# A nanobody against an XRE family transcriptional regulator

The target was an XRE family transcriptional regulator from Massilia.

Target sequence: MSTTTTDRKFVTIDVNNPAYNVGELLDTVMAKLAVKNDAALSRELGVSPTIVSNIRNVKVALSAAMMIRIHDVADMSITTIRSFLIAPPK

Starting nanobody, numbered sequentially rather than by an antibody scheme: EVQLVESGGGLVQPGRSLTLSCAASGSISSNRLMGWYRQAPGKQRELVAAITIGVTIYADSVKGRFTISRDNAKNSIYLQMNSLRPEDTALYYCARSGGSKGGSLYWGQGTQVTVSS

Structure prediction before any mutation:
């Protein structure tokens, strides 16, 4: 059974892909915000420390809502944020 | 376990320039955050500049005077420091992120920059 779902707006985030470097994204955001740890990062993003920990430890994928929070709080383009999470175009 | 080695520090007069270099002993991914921190005597270590793919970050005190750059082929970052001031006097450290823990940085041993008349 072949089911085709094509949606260039929703590039699938694969947390097992070697290009998935969410830890580097979070460290970059921390540097931009001049905060020193994930607890401080969570306060800047307005989320619980558990959410940040789960994202860093890859217990959950980085959500679109969290990408928007990072974009707004850290003044990072969505294109830049996604560059940490998906393979670069060929 | 990538080692970081800084070089290029020295004694210079105010208004002069220096270039710091940091070489990594192995390959570092282009999206790995790398940067320069500095610590003056009696002060806390502070971020000077950092770079990763698509992002450069500068402390307000150095904007317009310092430029960070990266040469991935040489596994190196550089800090061009222009218009140096006495308050830029510090031990300058190269650093890279670990990615696995928030705020965890791996440091070089540092290179001294002294700006004095």
């Amino acid at each position: 059974m072949s089911t085709t779902t094509t949606d260039r707006k929703f590039v699938t985030i694969d947390v097992n892909n070697p290009a998935y470097n969410v830890g580097e994204l979070l460290d970059t955001v921390m540097a931009k915000l001049a905060v020193k740890n994930d607890a401080a990062l969570s306060r800047e993003l307005g989320v619980s420390p558990t959410i940040v920990s789960n994202i860093r430890n890859v217990k959950v994928a980085l959500s679109a809502a969290m990408m928007i929070r990072i974009h707004d709080v850290a003044d990072m383009s969505i294109t830049t944020i996604r560059s940490f999470l998906i393979a670069p175009p060929k | 376990e990538v080692q970081l080695v800084e070089s290029g520090g020295g004694l210079v007069q105010p208004g002069r320039s220096l270039t710091l270099s940091c070489a990594a002993s192995g390959s570092i991914s282009s999206n790995r955050l790398m940067g320069w921190y500095r610590q003056a005597p009696g002060k806390q270590r502070e971020l000077v500049a950092a770079i990763t793919i698509g992002v450069t970050i500068y402390a307000d005190s150095v904007k317009g005077r310092f430029t960070i750059s990266r040469d991935n082929a040489k596994n190196s970052i550089y800090l061009q420091m222009n218009s140096l001031r006495p308050e830029d006097t510090a031990l300058y450290y190269c650093a890279r992120s670990g990615g696995s823990k928030g705020g965890s940085l791996y440091w070089g041993q540092g290179t001294q920059v002294t700006v004095s008349s």

All structures and effects on binding described here were computed by a structure prediction model, and none was measured.

## CDR1 and the flanks of CDR3

The first step combined Asn31Glu in the nanobody's CDR1 with Ser97His in CDR3, and the calculation disfavored it. Neither this variant nor the starting design could be placed on the target with confidence, so no contacts explained the difference. The starting design remained the current lead.

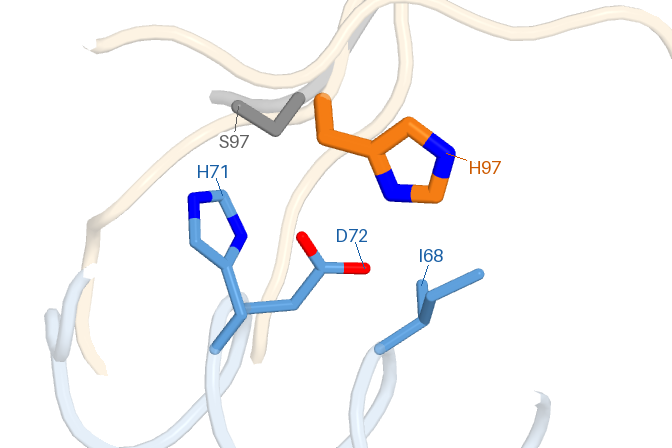
Ser97His near target Ile68, His71 and Asp72, with the old binder laid onto the new pose (in close-ups, the old side chain is gray, the new one orange and the target's residues blue). These views use one predicted model apiece and draw its polar contacts as dashes; the description keeps to bonds found in a majority of the models.

Arg32Thr, in CDR1, made the nanobody more likely to bind, by the model. A defined pose emerged, with Thr32 resting against Glu24 on a target helix. Arginine might seem the natural partner for a glutamate, but its length may have obstructed a close approach. This variant became the current lead.

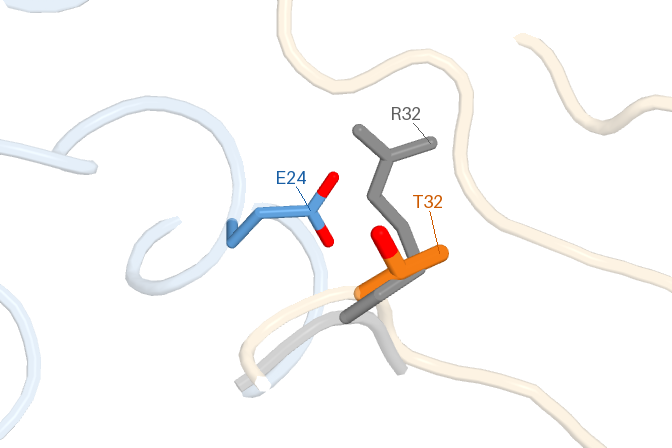
Arg32Thr beside target Glu24.

Leu105Phe, in CDR3, was predicted to be tolerated, with no real gain. Neither side chain kept a consistent contact with the target, so the ring apparently had nothing to engage in this pose. Leu105 stayed.

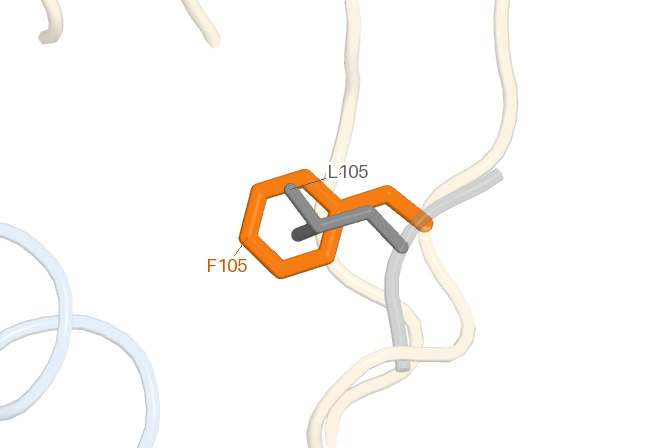
Leu105Phe, with no target residue near enough to be drawn.

## Around target Glu24 and Asp27

The next step paired Gly54Ser in CDR2 with Gly99Asn in CDR3, and the modelled interface fared about the same. Gly54 had only grazed target Thr80, whereas Ser54 hydrogen-bonded to target Glu24 and lay against Phe84. Asn99 lost the hydrogen bonds that the glycine backbone had made to target Asp27 and Arg56.

The pose also shifted. Binder Leu33 and Tyr37 gained contacts around target Ala31, while CDR1 gave up contacts with target Asn21 and Glu24. Gains and losses seemed to cancel, and neither mutation was kept.

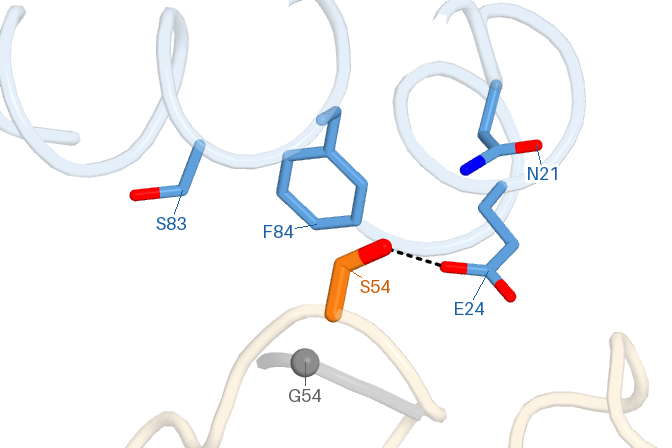
Gly54Ser among target Asn21, Glu24, Ser83 and Phe84, with the old binder laid onto the new pose.

With Asn31Arg and Ser97Gly, the nanobody was expected to be a stronger binder. Asn31 had hydrogen-bonded to target Asn21 and touched Phe84; Arg31 instead lay along target Asn21 and Glu24. Gly97 surrendered the serine's hydrogen bond to target Glu24 and only brushed Asp27.

Binder Thr32 and Leu33 also let go of Glu24, but Leu33 reached target Thr28, and the backbones of binder Gly98 and Gly102 bonded to target Asp27 and Arg56, respectively. Glycine may have let CDR3 settle more closely, although this step did not separate the mutations. Both entered the current lead.

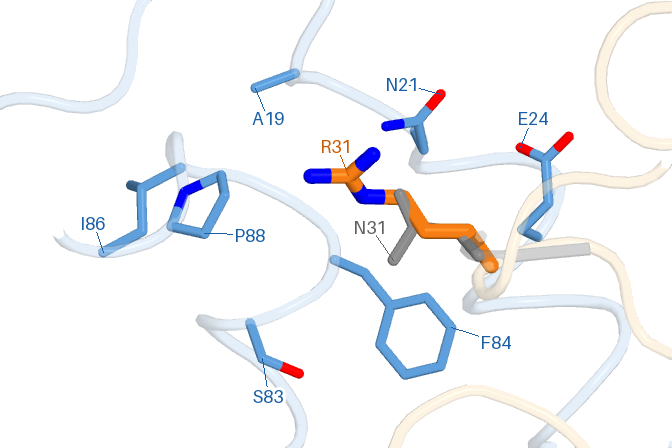
Asn31Arg with nearby target residues, including Ala19, Asn21, Glu24 and Phe84.

## The CDR2 face and the CDR3 loop

Ile57Trp in CDR2, together with Ser104Tyr in CDR3, was predicted to be severely damaging. Ile57 had leaned on target Lys32, and Ser104 had skimmed target Lys36 and Asn37. With the aromatic residues in place, the model found no reliable pose. One or both rings were probably too bulky, and the pair was discarded.

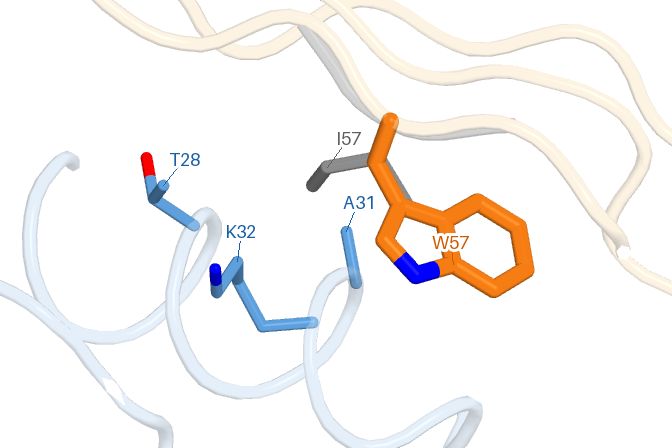
Ile57Trp near target Thr28, Ala31 and Lys32, with the variant laid onto the earlier design's pose.

Gly54Val was tried alone, and the modelled interface improved. The glycine had made no lasting contact in the current lead, whereas valine sat against target Ser83 and Phe84. Binder Arg31 also gained a hydrogen bond to target Asn21. A compact nonpolar side chain plausibly covered part of the phenyl ring without crowding it. Val54 was carried forward.

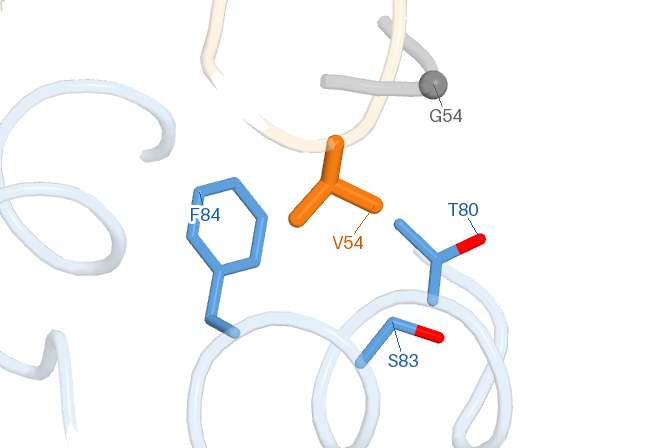
Gly54Val beside target Thr80, Ser83 and Phe84.

The combination of Val54Leu and Gly97Gln was strongly disfavored by the calculation. Leu54 kept target Phe84 but exchanged Ser83 for Asn21 and Glu24, and Gln97 hydrogen-bonded to target Asp27. Other gains included a salt bridge from binder Arg31 to target Glu24.

However, binder Leu33, Thr52 and Ile53 lost their respective packing against target Asp27, Thr28 and Asn21. The larger side chains may have disturbed the central fit, though the contacts alone hardly explained so large a decline. Neither was kept.

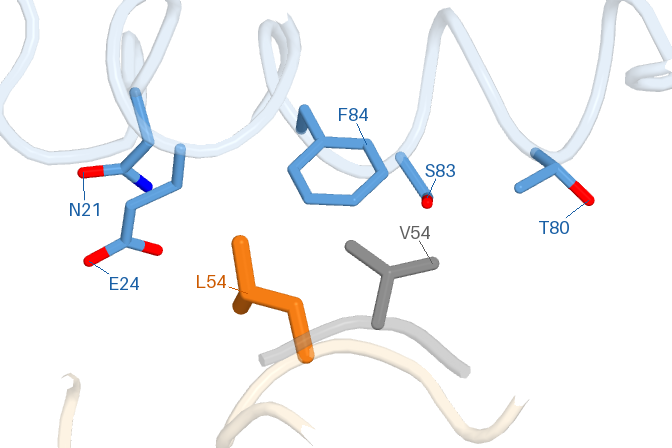
Val54Leu among target Asn21, Glu24, Thr80, Ser83 and Phe84.

Leu33Ile in CDR1 and Gly103Tyr in CDR3 gave a variant expected to be a much weaker binder. Ile33 retained the leucine's contacts with target Asp27 and Thr28 but missed Ala31. Tyr103 lay against target Asp38 and Arg56 and bonded to Asn57, replacing the glycine's main-chain hydrogen bond with Asp38. The bond from binder Gly99 to target Asp27 disappeared too, along with some CDR2 packing. Either altered branching at position 33 or a less flexible CDR3 could have been responsible. The current lead was unchanged.

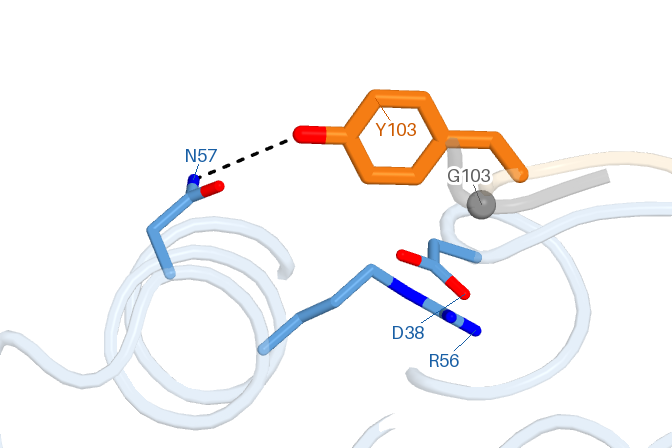
Gly103Tyr beside target Asp38, Arg56 and Asn57.

## The target's Asn21 loop and the edges of the site

The reversion Arg31Asn left the nanobody about as likely to bind, by the model. Asparagine hydrogen-bonded to target Asn21 as arginine had, and also touched Glu24. A positive charge therefore seemed unnecessary here at this stage, but without a gain the current lead kept Arg31.

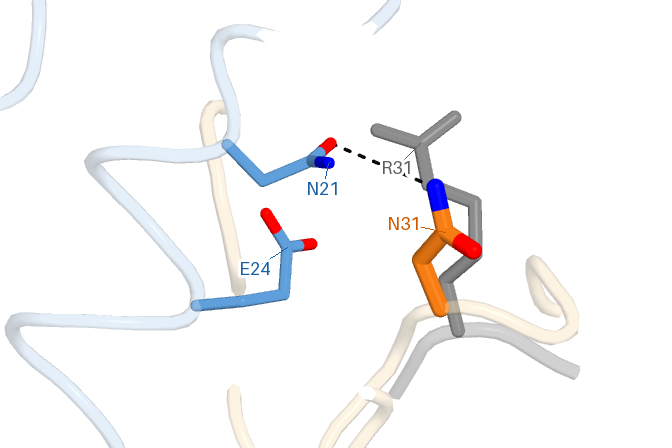
Arg31Asn beside target Asn21 and Glu24.

Ile53Ser in CDR2, made with Ser104Asp in CDR3, was predicted to be advantageous. Ile53 had rested on target Asn21 and Phe84, while Ser53 hydrogen-bonded to target Glu24 through both backbone and hydroxyl, a good chemical match for a carboxylate. Asp104 stayed at the fringe of target Lys36 and Asn37, where its charge might have complemented the lysine.

Binder Arg31 rearranged, bonding its side chain to the backbone of target Ala19 and its own backbone to Asn21. Binder Leu33 and Leu105 lost packing against target Thr28 and Met30, respectively. Both mutations were adopted, with their separate contributions unresolved.

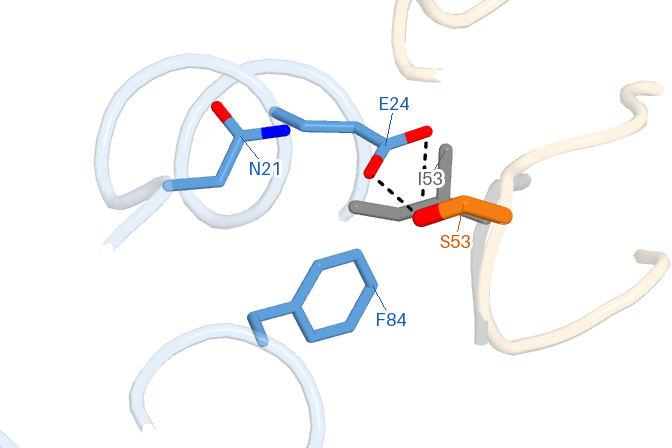
Ile53Ser beside target Asn21, Glu24 and Phe84.

When Ile57Tyr in CDR2 was joined by Ser100Arg in CDR3, the modelled interface deteriorated. Tyr57 kept the contact with target Lys32 and added Thr28. Arg100 reached target Val58, where serine had lightly touched Gly23, Arg56 and Asn57. Binder Leu33 and Leu105 recovered their packing, but Thr52 came away from target Glu24. Extra bulk at the edges may have cost some fit at the center, and both mutations were dropped.

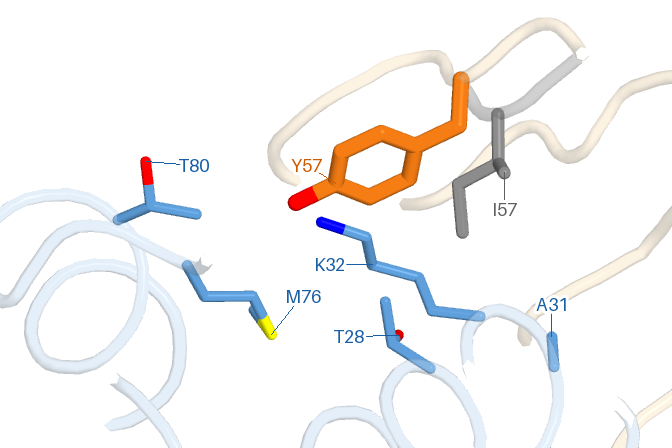
Ile57Tyr among target Thr28, Ala31, Lys32, Met76 and Thr80.

A double reversion, Arg31Asn with Asp104Ser, made binding less likely according to the model. In the current lead, Arg31 had bonded to the backbone of target Pro18 and Ala19, whereas the shorter Asn31 merely rested on Asn21. Position 104 remained peripheral with either residue. The lost hydrogen bonds offered the more direct explanation, but removal of the aspartate's charge could also have mattered. The variant was set aside.

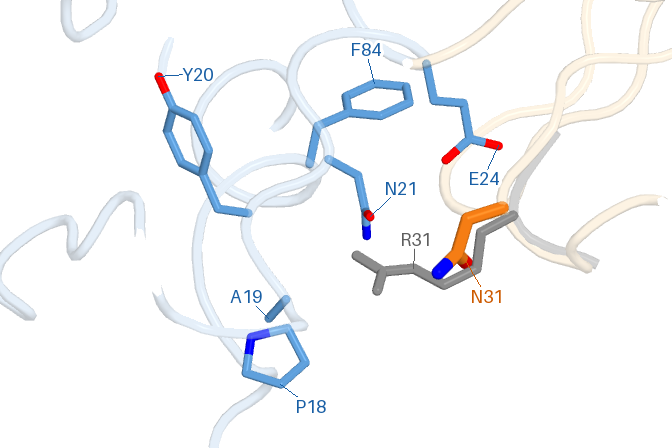
Arg31Asn near target Pro18, Ala19, Tyr20, Asn21, Glu24 and Phe84.

Arg31Asn was then paired with Ser53Thr, and the calculation disfavored the result. Thr53 preserved the serine's hydrogen bonds to target Glu24 and added packing, while Asn31 again lacked the bonds to the target loop. The loss shared with the preceding step suggested that arginine's reach had become useful in this lead, although neither step isolated it. Arg31 and Ser53 stayed.

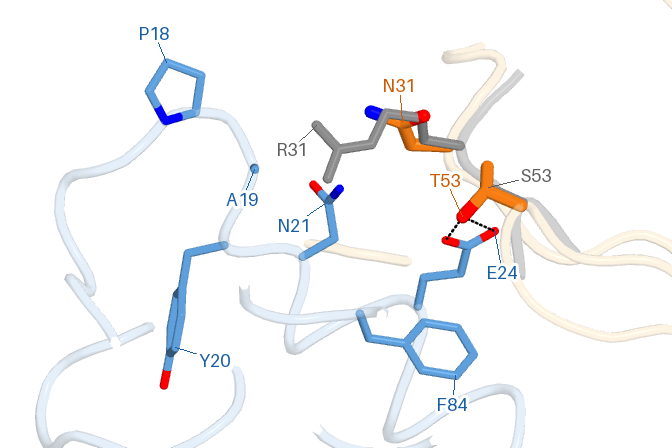
Arg31Asn and Ser53Thr near target Pro18, Ala19, Tyr20, Asn21, Glu24 and Phe84.

## The target helix from Asp27 to Ala31

Leu105Phe, tried on the current lead, was favored by the calculation. Leucine had only grazed target Lys36, but phenylalanine lay against Asp27 and Met30, whose sulfur-containing side chain is a good partner for an aromatic ring. Binder Leu33 also regained target Thr28. The same mutation had been neutral earlier, so the intervening changes had probably brought this position within reach of the helix. Phe105 was kept.

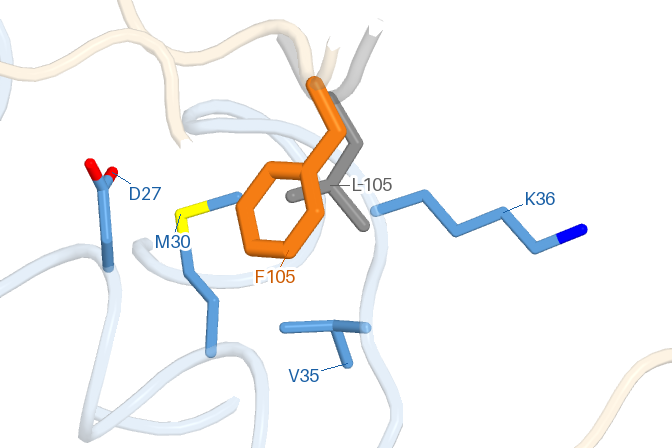
Leu105Phe among target Asp27, Met30, Val35 and Lys36.

Leu33Arg, in CDR1, was predicted to be highly damaging. Leucine had been seated against target Asp27 and Thr28, and with arginine the model could no longer settle on a pose. Despite the nearby acid, a long charged side chain probably could not fit into this closely packed spot. Leu33 was retained.

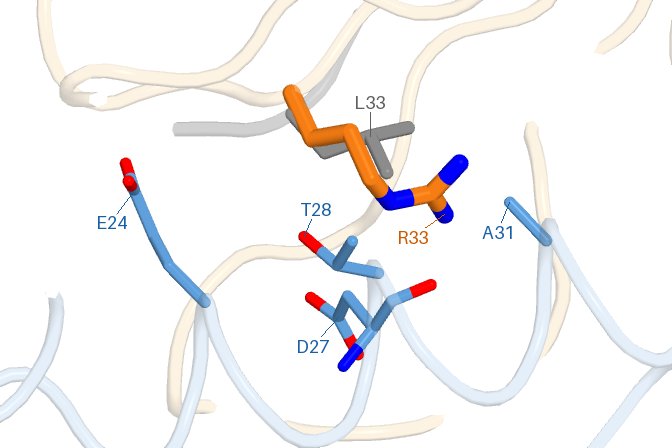
Leu33Arg with target Glu24, Asp27, Thr28 and Ala31.

## The interface as a whole

The best design carried Asn31Arg, Arg32Thr, Ile53Ser, Gly54Val, Ser97Gly, Ser104Asp and Leu105Phe. Its interface was modelled with confidence, and it was expected to be a far stronger binder than the starting nanobody.

Final sequence: EVQLVESGGGLVQPGRSLTLSCAASGSISSRTLMGWYRQAPGKQRELVAAITSVVTIYADSVKGRFTISRDNAKNSIYLQMNSLRPEDTALYYCARGGGSKGGDFYWGQGTQVTVSS

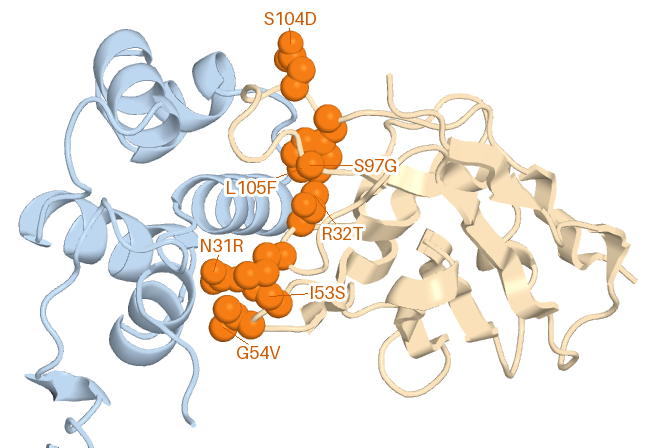
The final complex, with the target pale blue, the binder pale orange and the side chains that differ from the start as orange spheres.

The predictions favored a binder that met the target's helices with close packing: Leu33 against target Asp27 and Thr28, framework Leu47 against Ala31, Thr52 against Glu24, Thr28 and Phe84, and Ile57 against Lys32. They also favored a compact nonpolar valine at binder position 54, beside target Phe84, and phenylalanine at 105 once it could reach target Met30.

For polar recognition, the calculation preferred a design with a small hydroxyl residue at binder position 53 facing target Glu24, a long hydrogen-bond donor at 31 reaching the backbone of target Ala19 and Phe84, and a glycine-rich CDR3 offering its main chain to target Asp27 and Arg56.

The predictions argued against arginine at binder positions 32 and 33. Less certainly, because these came in pairs, they disfavored aromatic residues at 57, 103 and 104 and larger side chains at 97 and 100. Added contacts were no guarantee of a better predicted interface when they displaced existing ones.